Side-chain replacements in a minibinder against a stress-response A/B barrel protein

The target is a stress-response A/B barrel domain-containing protein from Pseudomonadota: MIRHIVLFTAREKQHRQTILEGLSLLKNIPDCLHLEIGVNTRHDPVSEITPDFVVYGEFESDEQLAAFKLHDLYQRSIDIVRPLRDKRIAADFDSPTDPTDIALEEH

The starting binder has 88 residues: NLVDKYSDEEIIKAFKALADVLKENGGKLTRKEFIEQLMKRRGYSEDEAIEMIRLFAYSYNYAKKKPEILEAWREVSKIILSNEDFSL

The predicted pose of the binder on its target:
């Protein structure tokens, strides 16, 4: 199972509601195991960046994730969110997996 | 159901066409550019190009049960997942 995590900041505070509406379209895409849109309500005092939103998805394969990204609603979400977001940080990982079984890349 | 309109051979052909067009452009296309290149390079109408992309997006549960379709699917998936234009 792939755990798909994307963190976003808004360019301006007034864009947050529009970004949330754009991200919320993703909940209507059927081909995923799970999808959540999180609003960050906490501040980590060590973090250099405080994201506004979290997209959390669970997918059974790369193929399911690719189908998800080609869905009309995902493309519509891109059109709404991309002009308004500033920073984007993403991570994908396999779960359950022992991280000591994963070779860390140098390059 | 969109997959019901097509044979397995037609689905495989469509997915190979999607992969080939993406590869011919270095895997760096917006969705609009992808539709335009499908029209130009494969002779699809705009509606046909959109339908072939939707066929990929909506056929996952069918395609995963069919090894030959899944193979063609994996080619498209690899390019889509590496292309920043298809990510939020």
């Amino acid at each position: 199972m792939i755990r798909h995590i994307v963190l976003f900041t808004a360019r301006e505070k007034q864009h947050r509601q529009t970004i949330l509406e754009g991200l919320s379209l993703l909940k209507n895409i059927p081909d995923c195991l799970h999808l959540e849109i999180g609003v960050n309500t906490r501040h980590d005092p060590v973090s250099e960046i405080t994201p506004d939103f979290v997209v959390y998805g669970e997918f059974e394969s790369d193929e399911q994730l690719a189908a998800f990204k080609l869905h009309d609603l995902y493309q519509r979400s891109i059109d709404i969110v991309r002009p308004l977001r500033d920073k984007r940080i993403a991570a994908d990982f396999d779960s359950p997996t022992d991280p000591t079984d994963i070779a860390l890349e140098e390059h | 159901n969109l997959v019901d309109k097509y044979s397995d051979e037609e689905i495989i052909k469509a997915f190979k066409a999607l992969a080939d067009v993406l590869k011919e452009n270095g895997g760096k296309l917006t969705r609009k550019e992808f539709i335009e290149q499908l029209m130009k390079r494969r002779g699809y109408s705009e509606d046909e190009a959109i339908e072939m992309i939707r066929l990929f997006a909506y056929s996952y549960n069918y395609a995963k049960k069919k090894p030959e379709i899944l193979e063609a699917w994996r080619e498209v998936s690899k390019i889509i997942l590496s292309n920043e234009d298809f990510s939020l």

The site is largely a helical stretch of the target, with the acidic E60, E63 and D72 flanking the nonpolar A66, A67 and L70. Binder helices 3 and 4 cover this surface, joined by R31 from helix 2. The binder's tail runs past target R82 and ends with L88 among hydrophobic target side chains. Every structure and every effect on binding described here is computed rather than measured.

What does F56W+Y58H do to the starting design? It brings a large predicted loss. In binder helix 3, F56 lies against target A66, A67 and L70, while Y58 touches target H71 and hydrogen bonds to D72. The mutant cannot be placed reliably on the target, so its contacts are unknown. Tryptophan may be too bulky or histidine too short, but the two effects cannot be separated.

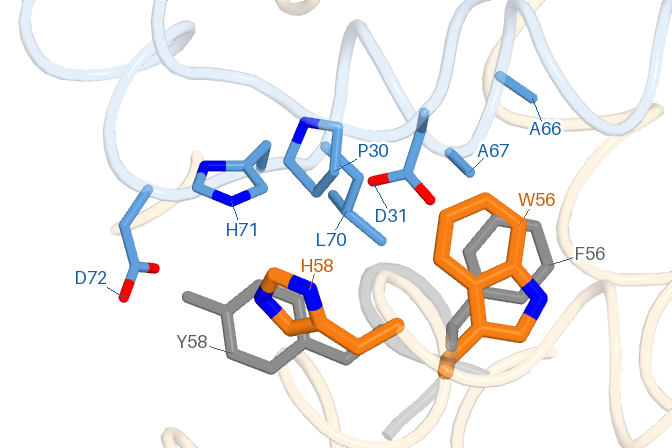
F56W+Y58H near target A66, A67, L70, H71 and D72, with old side chains gray, new ones orange and target residues blue. Each close-up shows one of several predicted models, with close polar atoms joined by dashes; the text goes by what most predictions agree on, which may be fewer bonds.

How does A57S fare? Predicted binding stays about the same, and the starting design remains the current lead. Alanine at this helix 3 position rests against target L70, as does serine. The side chain stays small, and its added hydroxyl finds no hydrogen bond partner on the target.

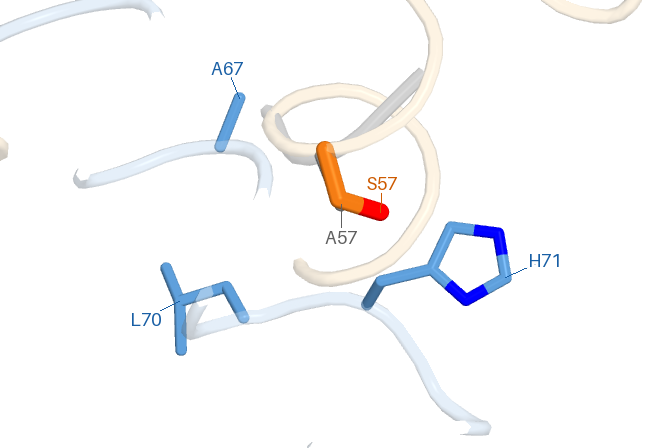
A57S beside target A67, L70 and H71.

What comes of R31K+E84Y? There is no clear predicted change, and the pair is set aside. Lysine in binder helix 2 preserves the positive charge, the salt bridge to target D72 and the contact with Q75. In the tail, Y84 keeps the backbone hydrogen bond to target R82 and adds a hydrogen bond to target R85. Binder D85 gains a backbone bond to target R82, while binder W73 loses its bond to the target E63 backbone, so the changes may offset one another.

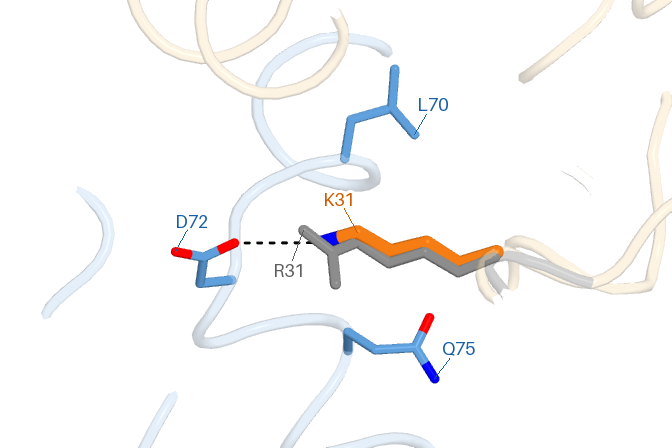
R31K with target L70, D72 and Q75.

What happens when R74K+I80V shortens two side chains in helix 4? The result is a predicted gain, and this mutant becomes the current lead. Binder K74 still touches target E63 but lacks arginine's salt bridge, and V80 meets target A66 and L70 as isoleucine does. Binder R31 gains a hydrogen bond to the target L70 backbone, while binder W73 loses its hydrogen bond to target E63 and its contact with A67. Smaller side chains may let the binder settle differently, though neither replacement can be credited alone.

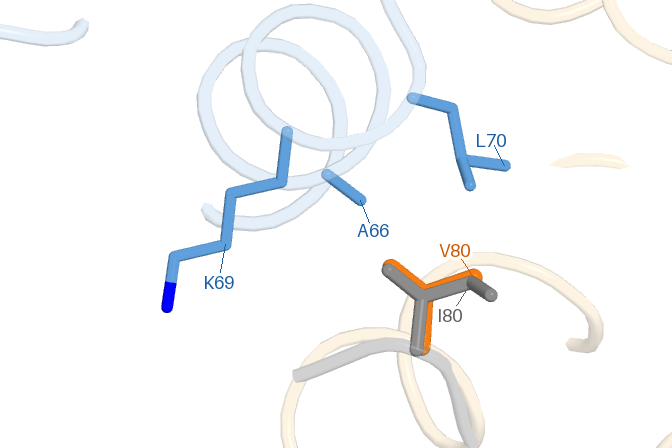
I80V beside target A66, K69 and L70.

How does the new lead respond to A57I+Y60A? It shows a predicted loss. Binder I57 reaches target A67 as well as L70, but A60 has no lasting contact, giving up tyrosine's hydrogen bonds to target E60 and S61 and its packing against E60, E63 and Q64. Binder R54 also parts from target D72, and binder Y58 from target H71. Removing the ring is a plausible cause, although the larger isoleucine could also displace helix 3.

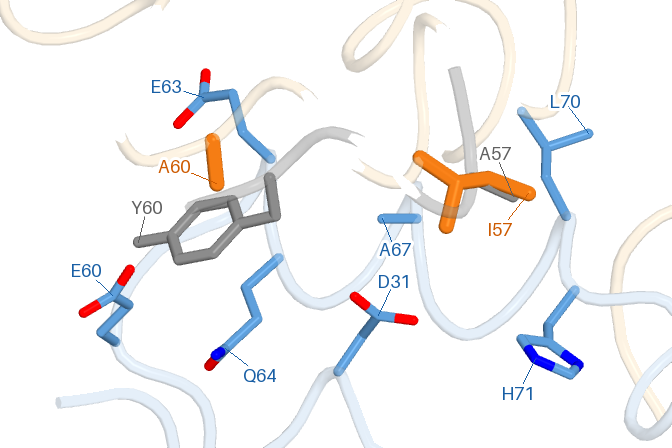
A57I+Y60A with target E60, E63, Q64, A67 and L70.

What is the effect of R31Y alone? A loss is predicted. The binder's tyrosine stays against target Q75 but reproduces neither arginine's salt bridge to target D72 nor its hydrogen bond to the L70 backbone. In this particular lead, those polar links appear to be worth keeping.

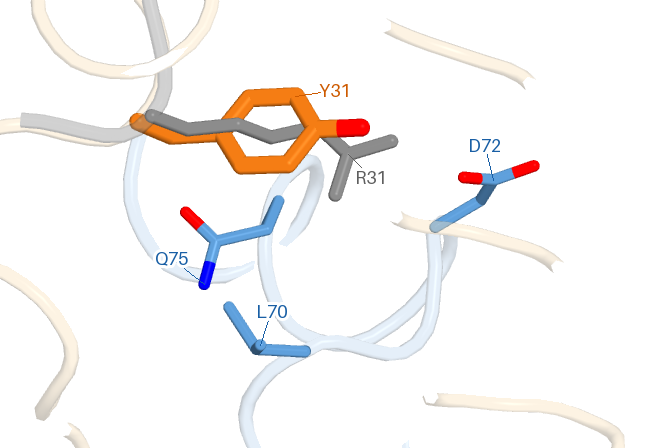
R31Y near target L70, D72 and Q75.

And A57S, now with K74 and V80 in the binder? This time it gives a predicted loss. Serine still touches target L70, but binder R31 loses its hydrogen bond to that residue's backbone, while binder W73 regains target A67. The cost may therefore be indirect, since the contact at position 57 does not explain it.

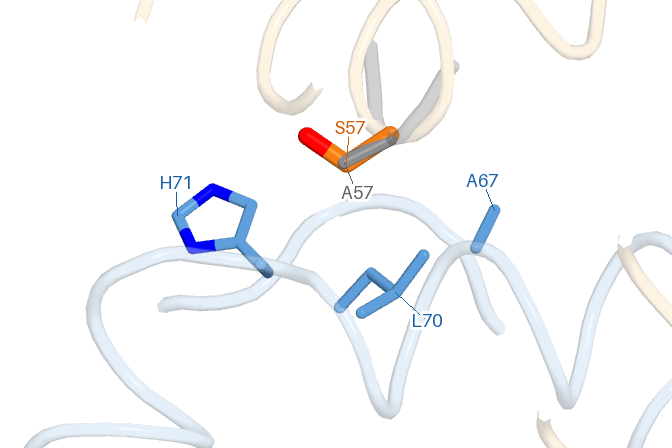
A57S and the neighboring target residues A67, L70 and H71.

What does D85T do in the binder's tail? It leads to a predicted loss. Aspartate's salt bridge with target R82 gives way to a backbone hydrogen bond, and binder W73 again picks up target A67. Threonine branches close to the backbone and may suit this loop poorly; the result does not establish that a negative charge is needed.

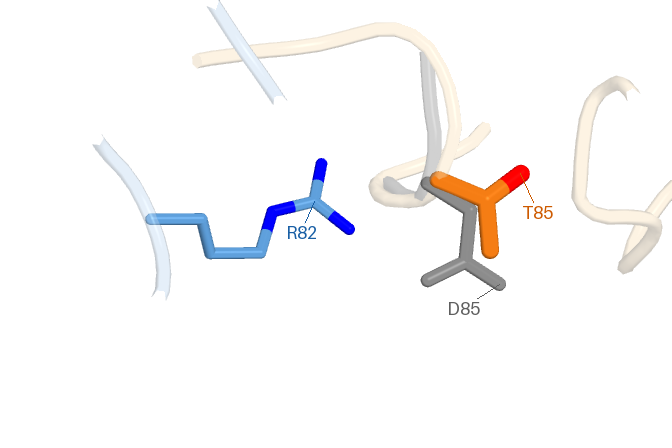
D85T beside target R82.

How does A57D+S77T turn out? The predicted loss is large. Binder T77, in helix 4, extends serine's contact with target E63 to D62 and A66, but binder D57 leaves target L70 and finds no stable partner. Binder R31 also loses target L70 and Q75. A carboxylate facing a leucine is probably unfavorable, although crowding by threonine's extra methyl group could contribute.

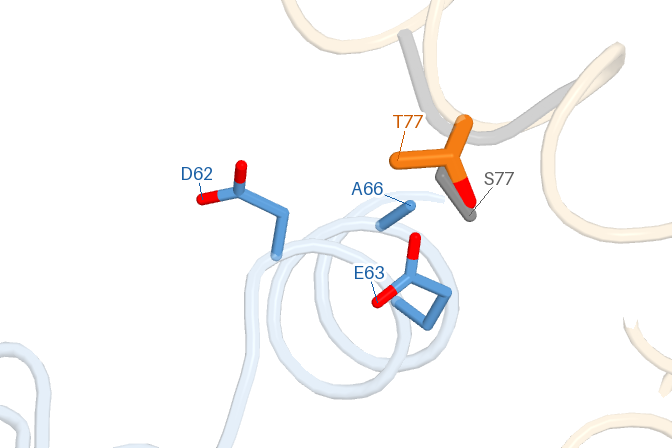
S77T with target D62, E63 and A66.

What follows from R54H+L81W? This mutant suffers a large predicted loss. In binder helix 3, histidine exchanges the salt bridge with target D72 for a hydrogen bond. In helix 4, L81 fits among target D62, L65, A66 and K69, whereas tryptophan retains L65 and reaches toward target D92 instead. Both the missing charge pair and an oversized ring are reasonable explanations.

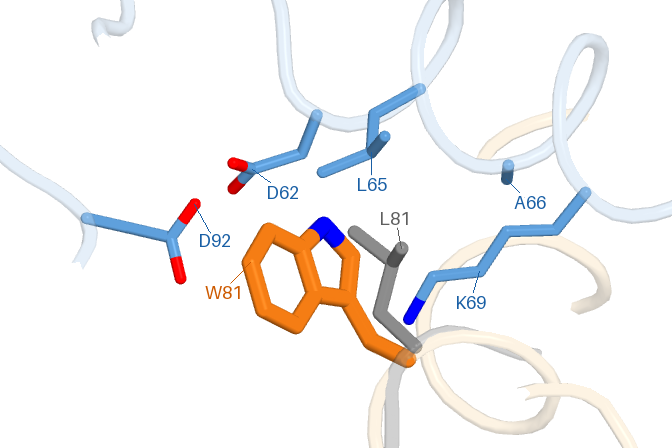
L81W among target D62, L65, A66, K69 and D92.

What if S87D puts a negative charge near the end of the tail? The outcome is a predicted loss. Serine's hydrogen bond to target K69 becomes a salt bridge and the backbone bond to target R82 survives, but binder E84 loses its own backbone bond to R82. The new charge pair may not repay the cost of shedding water or of disturbing an already acidic tail.

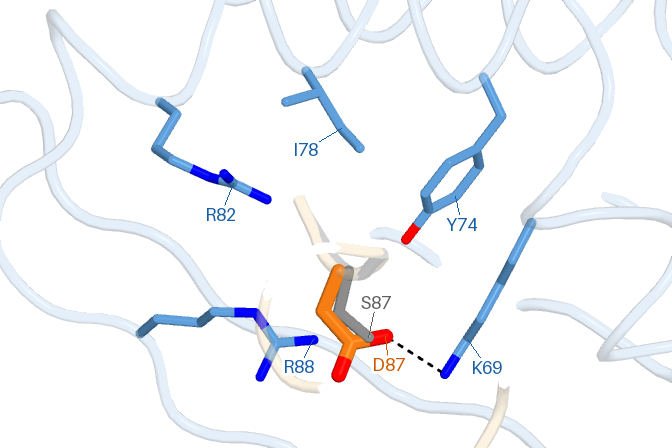
S87D near target K69, Y74, I78, R82 and R88.

How do the two tyrosines of R31Y+R54Y compare with the arginines? They produce a large predicted loss. Binder Y31 still touches target Q75 and binder Y54 touches target D72, but both salt bridges to D72 vanish, along with the bond to the target L70 backbone. The loss exceeds that of R31Y alone in the same lead, suggesting that R54 matters, at least when R31 is absent.

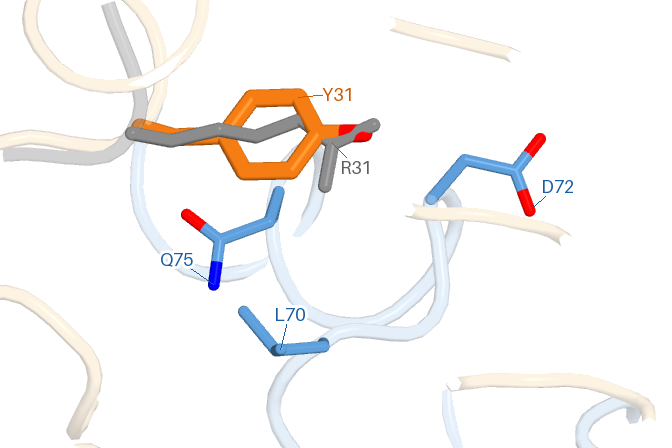
R31Y beside target L70, D72 and Q75.

What does the tail make of D85N+F86L? The pair yields a predicted gain and is carried into the current lead. Binder N85 gives up the salt bridge and only grazes target I78 and R82, while L86 takes over phenylalanine's contact with target L70. Binder W73 recovers its hydrogen bond to the target E63 backbone and its contact with A67. Leucine may fit more comfortably, or a less acidic tail may help, but the contacts do not settle which.

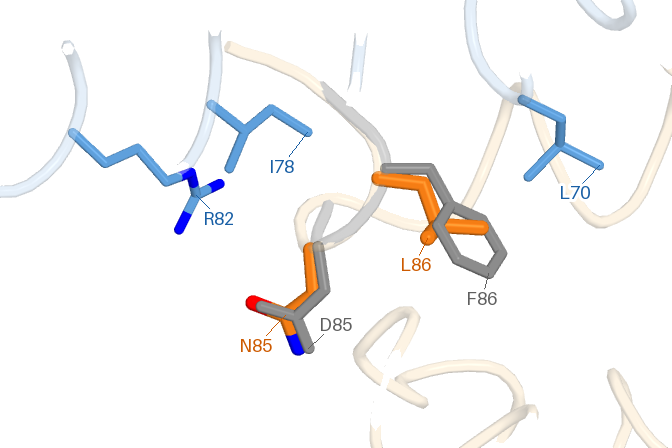
D85N+F86L with target L70, I78 and R82.

Where does A57S leave this lead? It leaves predicted binding essentially unchanged, so alanine stays. The binder's serine keeps the contact with target L70 and also touches H71, without evident benefit. The same small replacement can thus be costly in one lead and harmless in another.

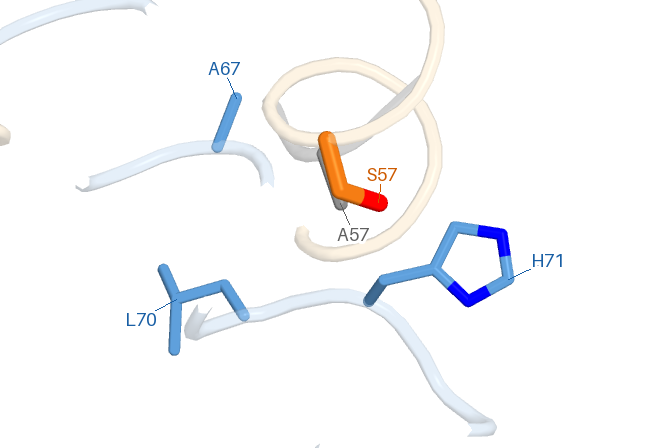
A57S facing target A67, L70 and H71.

What about W73H in helix 4? A gain is predicted, making this mutant the current lead. Histidine remains against target E63 but drops tryptophan's hydrogen bond to that residue's backbone and its contact with target A67. Lost contacts do not explain a gain. One possibility is that a smaller, more polar ring sits better beside the acidic target side chain.

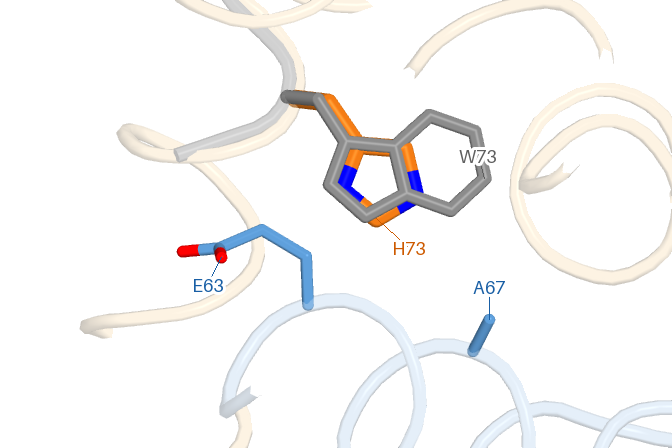
W73H next to target E63 and A67.

What happens when R31E reverses a charge in helix 2? Predicted binding holds about level, and the replacement is not kept. Glutamate loses the salt bridge to target D72 but still touches Q75. Meanwhile binder A57 gains contact with target H71, and binder L86 forms a backbone hydrogen bond to target Q75. These may compensate, and this lead does not seem to depend on a positive charge at position 31.

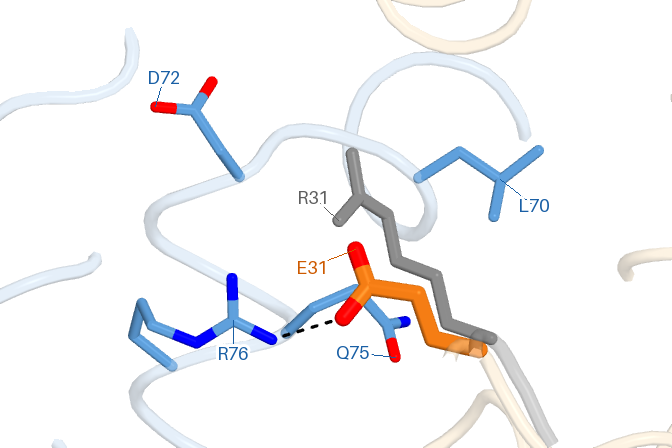
R31E with target L70, D72, Q75 and R76.

How does the shorter acid of E84D perform? It makes no appreciable predicted difference, and glutamate is retained. Both binder residues hydrogen bond to target R82 through the backbone, which probably explains why side-chain length matters little here.

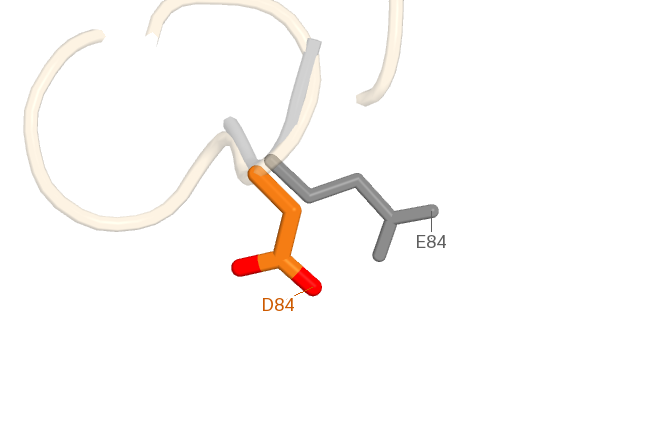
E84D, with no target residue near enough to be drawn.

What results from R31Y+K74R? Neither a gain nor a loss is predicted, and the current lead stands. Binder R74 restores the salt bridge to target E63. Binder Y31 now hydrogen bonds to target D72 and lies against L70 and Q75, while binder I53 reaches target L70 and the L86 backbone bonds to target Q75. These contacts may stand in for the salt bridge lost at position 31.

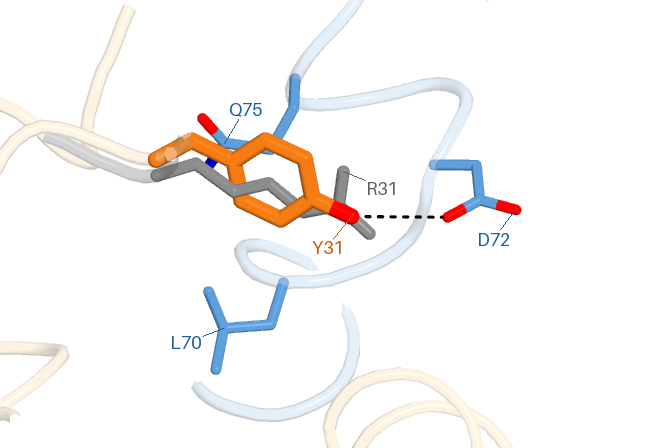
R31Y among target L70, D72 and Q75.

And when the pairing is R31Y+A57S? The prediction is again about even, so neither is adopted. Binder Y31, I53 and L86 make the same contacts as in the previous mutant, and S57 touches target A67 as well as L70. Tyrosine is tolerated here without binder R74, which suggests that its earlier cost depends on the surrounding design.

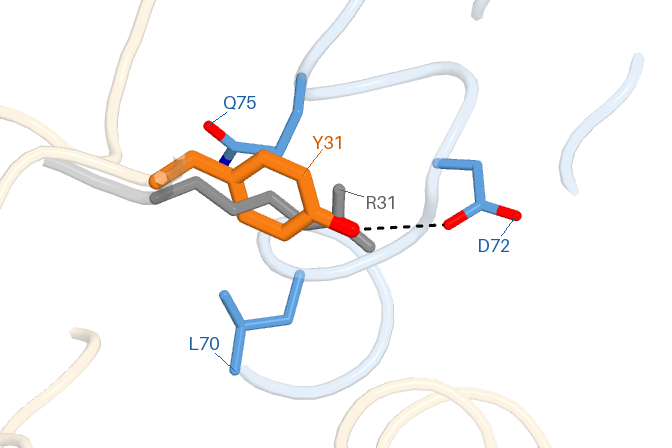
R31Y shown with target L70, D72 and Q75.

The best design overall carries W73H+R74K+I80V+D85N+F86L, with a confidently modelled interface and a large predicted gain over the start: NLVDKYSDEEIIKAFKALADVLKENGGKLTRKEFIEQLMKRRGYSEDEAIEMIRLFAYSYNYAKKKPEILEAHKEVSKIVLSNENLSL

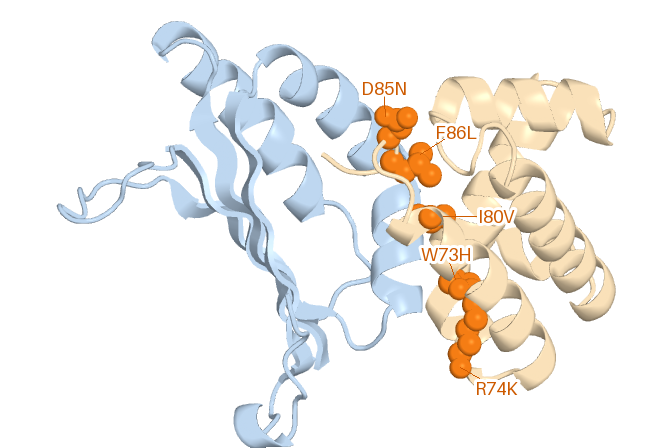
The final complex, with the target pale blue, the binder pale orange and side chains that differ from the start as orange spheres.

So what does this target want from a binder? The predictions favor moderately sized nonpolar side chains over target A66, A67 and L70, supplied by binder F56, A57, V80, L81 and L86. Around them they favor polar partners for the target's acids: binder R54 and Y58 for target D72, binder Y60 for target E60 and S61, and histidine over tryptophan at binder position 73, beside target E63. In the tail, serine is preferred to aspartate at position 87. Binder K64 pairs with target E60, and binder L88 nestles among target F8, L23, L26, Y74, I78 and V81, though neither is tested by replacement.

The predictions disfavor threonine at binder position 85. They also disfavor mutants with tryptophan at 56 or 81, isoleucine or aspartate at 57, threonine at 77, or the removal of R54, Y58 or Y60, although that evidence comes from paired replacements. Binder position 84 is tolerant, as is 31 in the best design. Extra salt bridges are no dependable route to a predicted gain, since every step forward here gives up a salt bridge or hydrogen bond while making at least one side chain smaller.